# Mutations in a minibinder against an HPt domain

The target is an HPt domain-containing protein from Planctomycetota.

Target sequence: MDSESDSKPVSNDRSPIHSDFESDPDLQDLVVLFVDELGSRVDSIRQAFVEEDVAALRRIAHQLKGSAGGYGFDPIGDAASRLEYELLGDEAAISSLSERVEDLIANCRAAVRPDPRSEEH

Starting binder: MKKKKSKDKKRKERRKKRRYLVRIHQDLRSVYRDINDAFDEVLKLIEETEDDELKEALEELLENLEGLWDDIQKLMEEILKAMRSIKPD

Here is the predicted structure of the unmutated complex.
């Protein structure tokens, strides 16, 4: 197994994304649930992309576009909106889809889970 | 002493209202997940169906389910917006 082609470390420099509501004691609980779901969302996005399942990709992007901003993650919602826009076009180049998919995944992975026990301090 | 208790009572009342809104949001999230499950089941049936008339009817059902999903998500966003209008402090 040769990993020399993966010598581009810059792709992992995404700055952490904090929810606009991470310090709100009641919204924090809902933010936690959203962030905990993101790992599963990322897995589904990757699977849909590998299988070239355009309908699944569009559905996941649509759901994240509509929901992420409400939990204080506008960057995730914006990335999802860009992916959905490409998927609604007649034909999108595979390279354009790859960039939008990676952008959405990177934003989802940058999301910071609030500590639900912050009131202990 | 009465002034301090009045402020504490208002804070607890706001927190109670916000917690009810959290529960309503969670209930709607459960409905949202059920709509997604139904959507996936209809997609599965479409893949198994060769009858053009049935397939067209199932595609209309998918559109209606997506509309319901959009409506539920809009209600959930309205709840989050309502929670933001009630100060946590």
């Amino acid at each position: 197994m040769d990993s020399e082609s993966d010598s581009k470390p810059v792709s992992n420099d995404r700055s952490p994304i904090h929810s606009d509501f991470e310090s709100d004691p009641d919204l924090q609980d809902l933010v936690v649930l959203f962030v905990d779901e993101l790992g599963s969302r990322v897995d589904s996005i990757r699977q849909a992309f590998v299988e070239e399942d355009v309908a699944a990709l569009r559905r996941i992007a649509h759901q994240l576009k509509g929901s992420a901003g409400g939990y204080g993650f506008d960057p995730i919602g914006d990335a999802a909106s860009r992916l959905e826009y490409e998927l609604l076009g007649d034909e999108a180049a595979i390279s354009s889809l790859s960039e939008r998919v990676e952008d959405l995944i990177a934003n989802c992975r940058a999301a910071v889970r609030p500590d639900p026990r912050s009131e202990e301090h | 002493m009465k002034k301090k208790k009045s402020k504490d009572k208002k804070r607890k009342e706001r927190r109670k209202k916000r917690r009810y809104l959290v529960r309503i949001h969670q209930d709607l999230r459960s409905v949202y997940r059920d709509i997604n499950d139904a959507f996936d089941e209809v997609l599965k049936l479409i893949e198994e169906t060769e009858d053009d008339e049935l397939k067209e009817a199932l595609e209309e059902l998918l559109e209606n389910l997506e509309g319901l999903w959009d409506d539920i998500q809009k209600l959930m966003e309205e709840i989050l917006k309502a929670m933001r209008s009630i100060k946590p402090d």

All structures and binding effects here are inferred by computation, not observed in experiments.

1. What happens when the binder takes R to S at position 29, in its first helix, and W to F at position 69, in its second? Prediction: affinity is lower. Binder R29 originally forms a salt bridge with target E37, while W69 rests against target H62 and Q63. Serine has no charge and phenylalanine offers a smaller ring, but the mutant cannot be placed reliably on the target, and the two effects cannot be separated. The starting binder remains the working design.

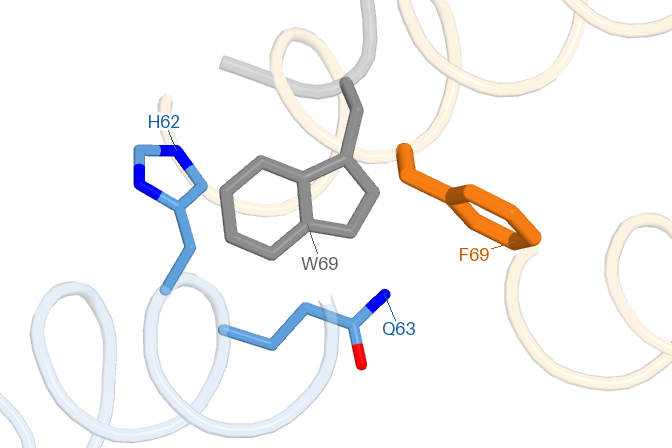
W to F at position 69 beside target H62 and Q63, with the old side chain gray, the new one orange and target residues blue. In every panel, a dashed line is a polar contact in that particular model; only those that persist from model to model count as bonds in the text.

2. How does H to Q at position 25, in the first helix, fare alone? Prediction: it impairs binding. Binder H25 lies against target L30 and Y71 and hydrogen-bonds to that tyrosine. Glutamine can also form hydrogen bonds, but its longer, more flexible arm may suit the spacing poorly. The mutant's position on the target is uncertain, and the histidine stays.

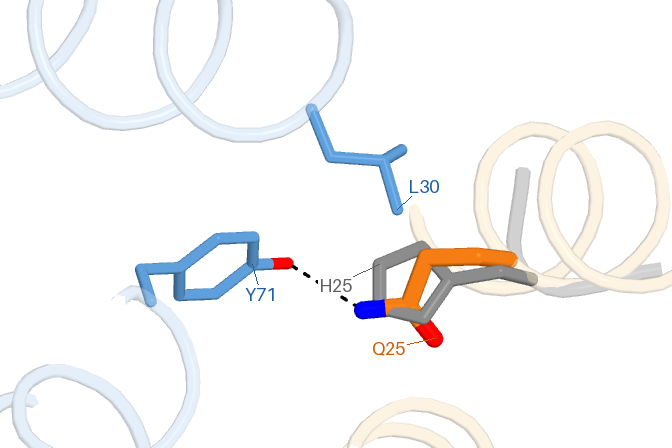
H to Q at position 25, with target L30 and Y71.

3. What about R to K at position 18 with H to M at position 25, both in the first helix? Prediction: the mutant is inferior by the score and is set aside. Binder R18 forms salt bridges with target D24 and D26. Lysine keeps the charge but lacks arginine's broad, branched tip, and methionine is a poor substitute for the histidine's hydrogen bond to target Y71. Either could matter, though no dependable complex emerges to check.

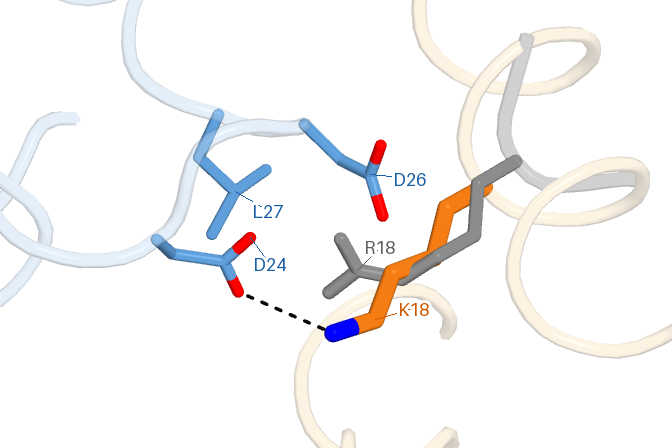
R to K at position 18, with target D24, D26 and L27.

4. Suppose the binder takes L to M at position 43 and D to G at position 70, one in each helix? Prediction: affinity falls, so neither is kept. Binder L43 only grazes target R59, and methionine makes no lasting contact. Glycine removes the hydrogen bond from binder D70 to target H62 and may also loosen the helix. Elsewhere, binder R29 gains a hydrogen bond to the backbone of target L33, while binder Y32 loses one to target Q63.

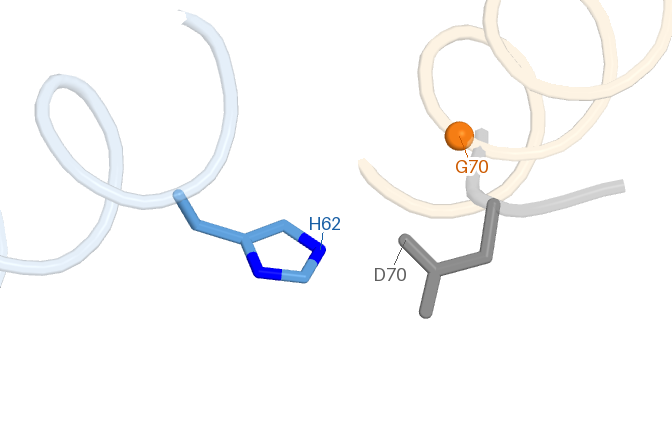
D to G at position 70, with target H62.

5. What does L to Y at position 43 do by itself? Prediction: affinity is about the same. The larger ring reaches target A55, where leucine merely brushed target R59, but binder Y32 again loses its hydrogen bond to target Q63. Gain and loss may cancel, or this edge of the interface may matter little. The working design is unchanged.

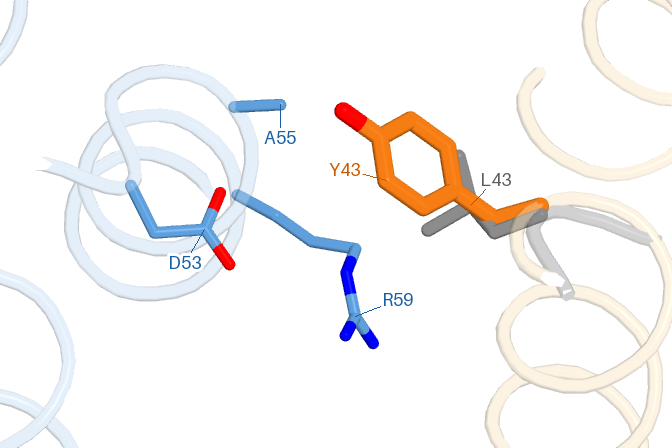
L to Y at position 43, with target D53, A55 and R59.

6. How does R to K at position 18 fare with R to V at position 84, late in the second helix? Prediction: the pair impairs binding and is dropped. Binder R84 lies along target F21 and L27 and hydrogen-bonds to the backbone of target G70. Valine is short and has no side-chain donor, while lysine may hold the target's D24 and D26 less well than R18 does. With no reliable binding arrangement, both explanations remain tentative.

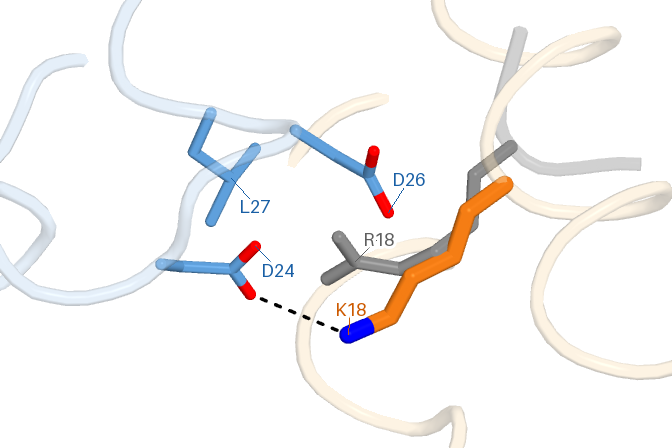
R to K at position 18, near target D24, D26 and L27.

7. What follows from H to N at position 25 together with M to E at position 76, in the second helix? Prediction: affinity is higher. Binder N25 keeps the contact with target L30 and the hydrogen bond to target Y71, though it no longer lies against that ring. Where binder M76 hardly met Y71, E76 both rests against it and hydrogen-bonds to it. Binder E66 also gains contact with target H62, while Y32 leaves target Q63. Two polar partners plausibly suit the tyrosine's hydroxyl, but the credit belongs to the pair. Both mutations enter the working design.

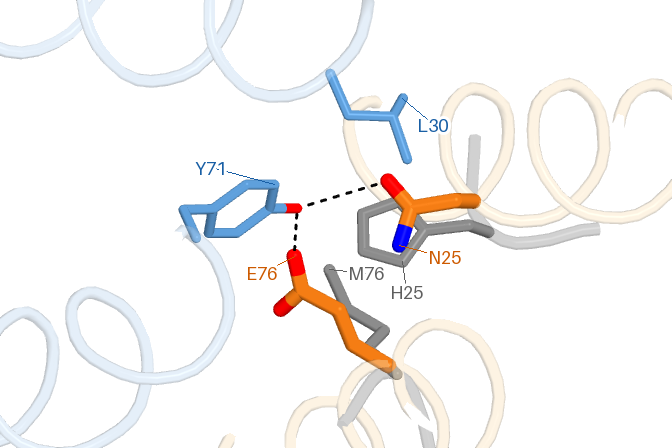
H to N at position 25 and M to E at position 76, with target L30 and Y71.

8. Consider F to V at position 39, in the first helix, with R to E at position 84: what is the effect? Prediction: affinity is much lower, and both are discarded. Binder F39 lies against target R59, a contact that valine may be too short to make. Glutamate shortens the side chain that covers target F21 and L27 and brings negative charge near an acidic stretch of the target. The modelled complex is too uncertain to confirm either reason.

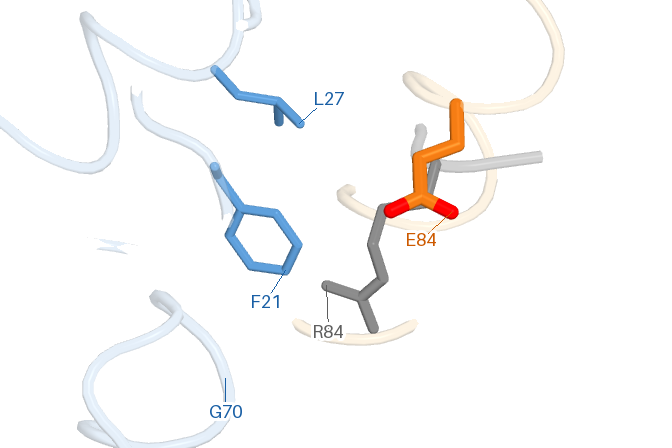
R to E at position 84, with target F21, L27 and G70.

9. How does the second helix take E to K at position 66 and L to Y at position 80? Prediction: the mutant is far inferior by the score and is not kept. Binder E66 pairs with target R58 and touches H62, so lysine could turn attraction into repulsion. Binder L80 fits against target G70 and Y71, where tyrosine may be too bulky. No trustworthy placement is found for the mutant.

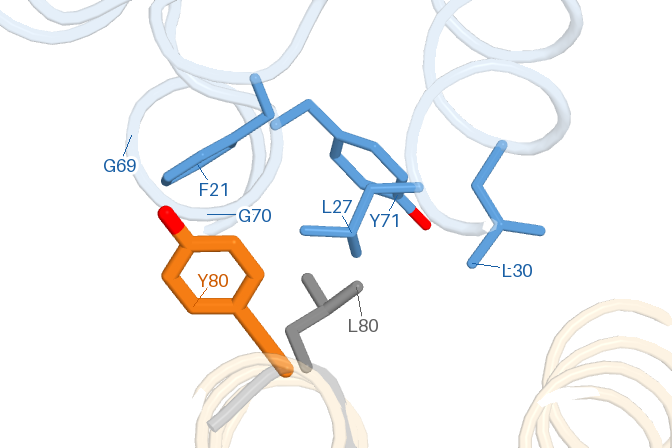
L to Y at position 80, laid onto the earlier design's pose, with target F21, L27, L30, G69, G70 and Y71.

10. What comes of N to H at position 36, in the first helix, with E to T at position 66? Prediction: binding is greatly impaired, and the working design stands. Binder N36 hydrogen-bonds to target Q63, and a histidine ring may not reproduce that geometry. Threonine, like lysine before it, cannot supply a negative charge for target R58. How this mutant would sit is unresolved.

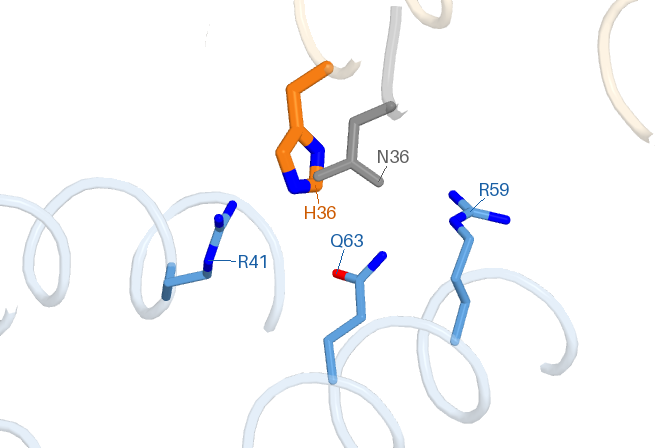
N to H at position 36, with target R41, R59 and Q63.

11. What if the binder carries R to I at position 29 and Q to I at position 73, one in each helix? Prediction: affinity drops sharply, and neither is adopted. In the working design, R29 pairs with target E37 and hydrogen-bonds to Y71. Binder Q73 hydrogen-bonds to the backbone of target Q63 and lies over G66. Isoleucine side chains can make none of these polar bonds, but the mutant has no convincing fit to show which loss matters.

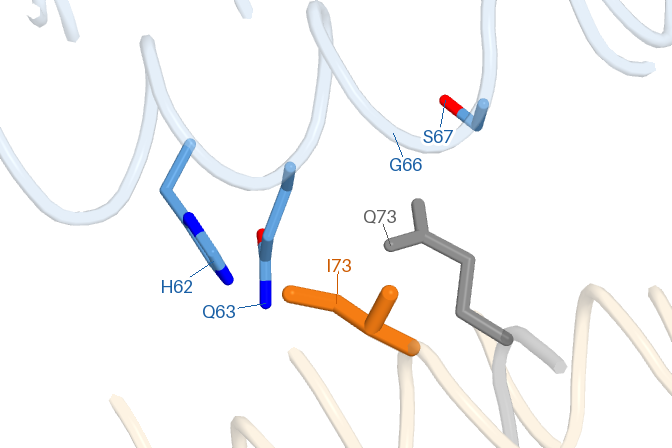
Q to I at position 73, with target H62, Q63, G66 and S67.

12. And R to M at position 19 with F to V at position 39, both in the first helix? Prediction: the mutant is much inferior by the score and is left behind. Binder R19 only skims target D26, though methionine does remove a positive charge near it. Valine again takes away the ring that meets target R59, and again the complex is uncertain. The repetition hints that F39 matters, without isolating it.

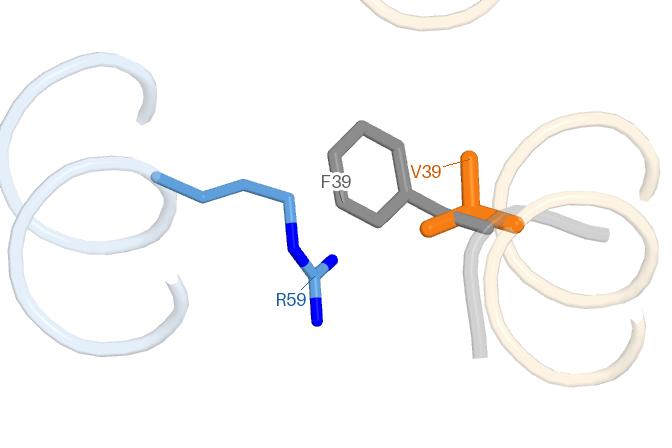
F to V at position 39, laid onto the earlier design's pose, with target R59.

13. What is the effect of M to I at position 83, near the end of the second helix? Prediction: it greatly improves binding. Binder M83 touches target D26, L27 and L30, whereas isoleucine rests on L27 alone. Meanwhile, binder R15 and R19 gain salt bridges to target D26. The compact, branched side chain may fit the leucine well while freeing the aspartate for charged partners. I83 joins the working design.

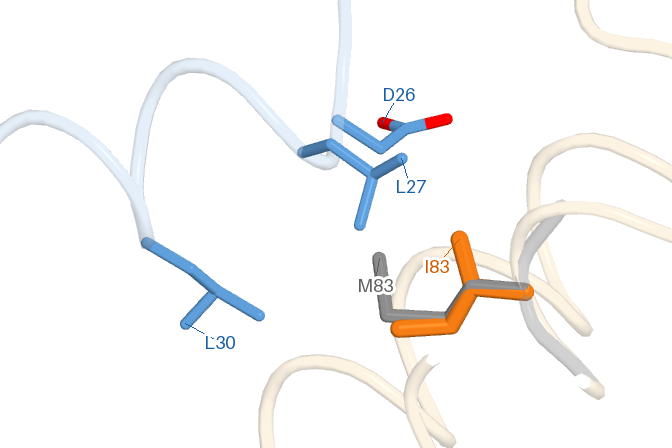
M to I at position 83, with target D26, L27 and L30.

14. How do E to Q at position 76 and R to Q at position 84, both in the second helix, fare together? Prediction: affinity is far lower, so both are declined. Binder Q76 loses the glutamate's hydrogen bond and packing with target Y71, perhaps because a neutral amide is a weaker acceptor. Binder Q84 still meets target F21 but no longer L27. New contacts from binder Y32 to target Q63 and from binder W69 to target R59 apparently do not compensate.

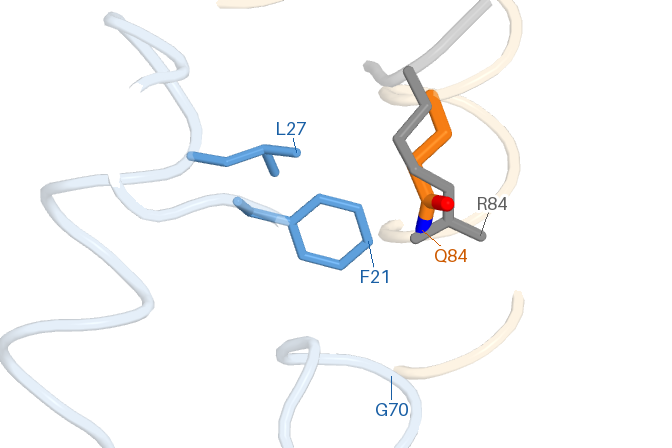
R to Q at position 84, with target F21, L27 and G70.

15. What results from Q to K at position 26, in the first helix, and L to A at position 80? Prediction: binding is strongly impaired, and the mutant is dropped. Binder Q26 lies against target L30 and L33, while lysine keeps only L33. Alanine gives up the leucine's fit against target G70 and Y71, just brushing L27 and G70, and binder E76 stops resting on Y71. Thinner coverage of this hydrophobic patch is a likely cause.

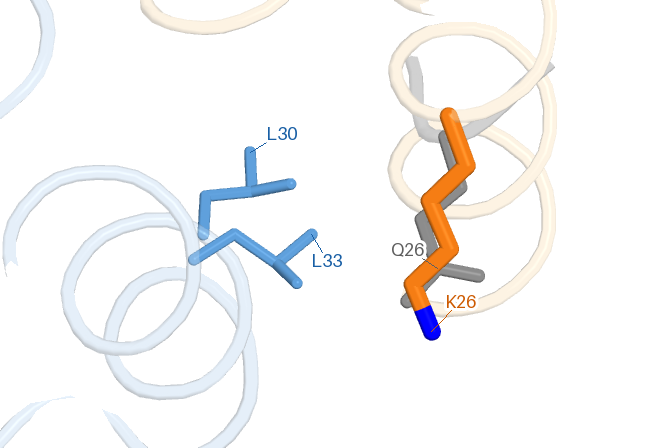
Q to K at position 26, with target L30 and L33.

16. What does R to Q at position 29 do alone? Prediction: affinity is essentially unchanged. The salt bridge to target E37 disappears, and glutamine makes only a glancing contact with target Y71. That bridge therefore seems dispensable here, so the earlier losses with serine and isoleucine may owe more to their accompanying mutations. The working design keeps R29.

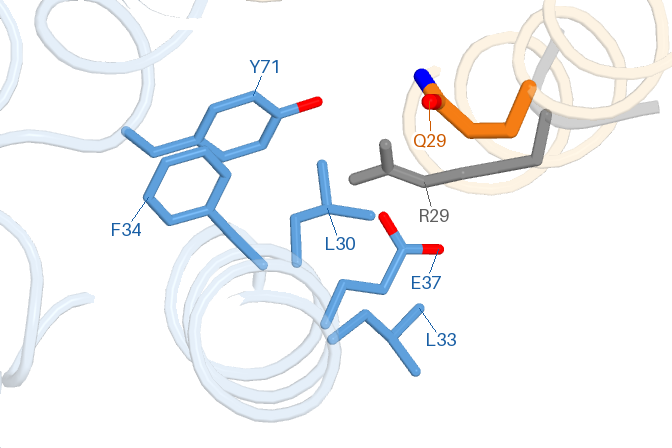
R to Q at position 29, with target L30, L33, F34, E37 and Y71.

17. What happens with Y to F at position 32 and L to A at position 43, both in the first helix? Prediction: the mutant is superior by the score. One mutation removes a hydroxyl and the other trims a hydrophobic side chain. Neither binder position touches the target consistently before or after, so the contacts do not explain the gain. Both are carried into the working design.

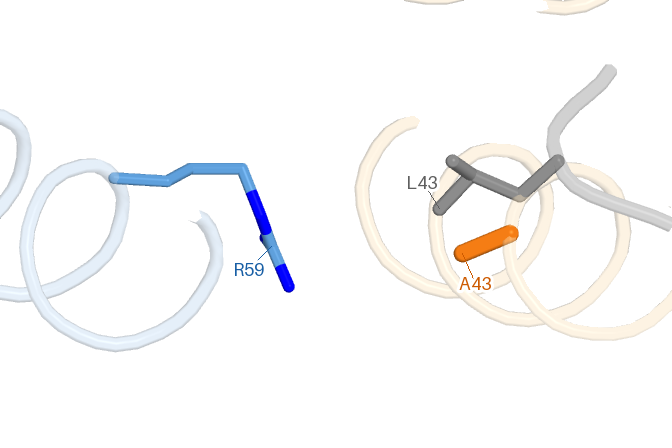
L to A at position 43, with target R59.

18. How does V to Y at position 22, in the first helix, fare? Prediction: affinity is much lower. Binder V22 nestles against target D26 and L30, while tyrosine meets D29 and L30. Binder E66 gains contact with target H62, but binder Q26 loses target L30 and L33, and binder P88 loses target P25. The large ring probably pushes its neighbours off the target, and the valine stays.

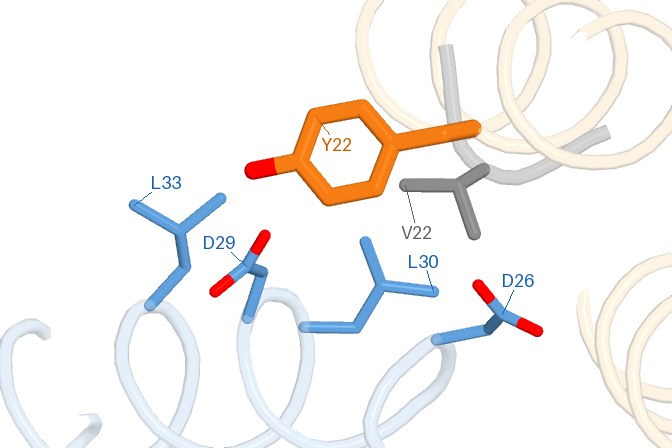
V to Y at position 22, with target D26, D29, L30 and L33.

The best design overall is mutant 17, which carries N25, F32, A43, E76 and I83. It is far superior to the starting binder by the score, and its interface is predicted with confidence.

Final binder: MKKKKSKDKKRKERRKKRRYLVRINQDLRSVFRDINDAFDEVAKLIEETEDDELKEALEELLENLEGLWDDIQKLEEEILKAIRSIKPD

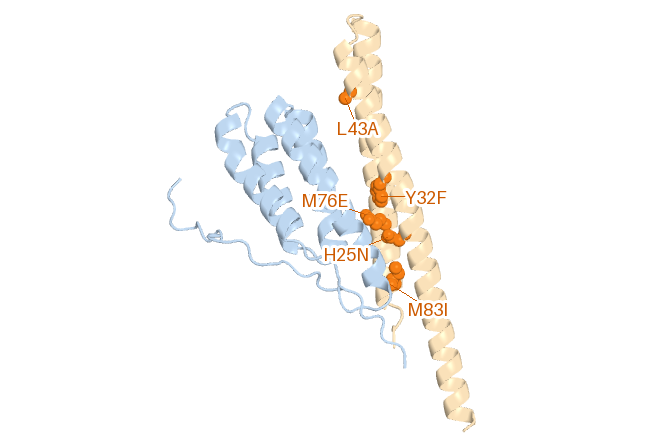
The whole final complex, with the target pale blue, the binder pale orange and side chains that differ from the start as orange spheres.

What does this target want from a binder? The predictions favor closely fitted side chains over the target's L27, L30, G70 and Y71: a small valine at binder position 22, leucine at 80 and isoleucine at 83, with Q26 covering target L30 and L33. They also favor compact N25 and acidic E76 together as hydrogen-bond partners for target Y71, and the long arm of binder R84 across target F21 and L27.

Around that patch, the favored design matches charges. Binder R18 and R19 face the acidic stretch of target D24, D26 and D29, while binder D40 and E66 meet target R59 and R58. Binder F39 and W69 lay rings against target R59 and Q63, and binder N36, D70 and Q73 supply hydrogen bonds to target R59, H62 and Q63. Support for these positions comes from modelled contacts and paired mutations, so their individual importance is less certain.

The predictions argue most directly against tyrosine at binder position 22 and glutamine at 25. More tentatively, they discourage resizing L80, shortening F39 or R84, and removing the negative charge at 66 or 76. Position 29 tolerates glutamine, and position 43 appears to need no target contact at all.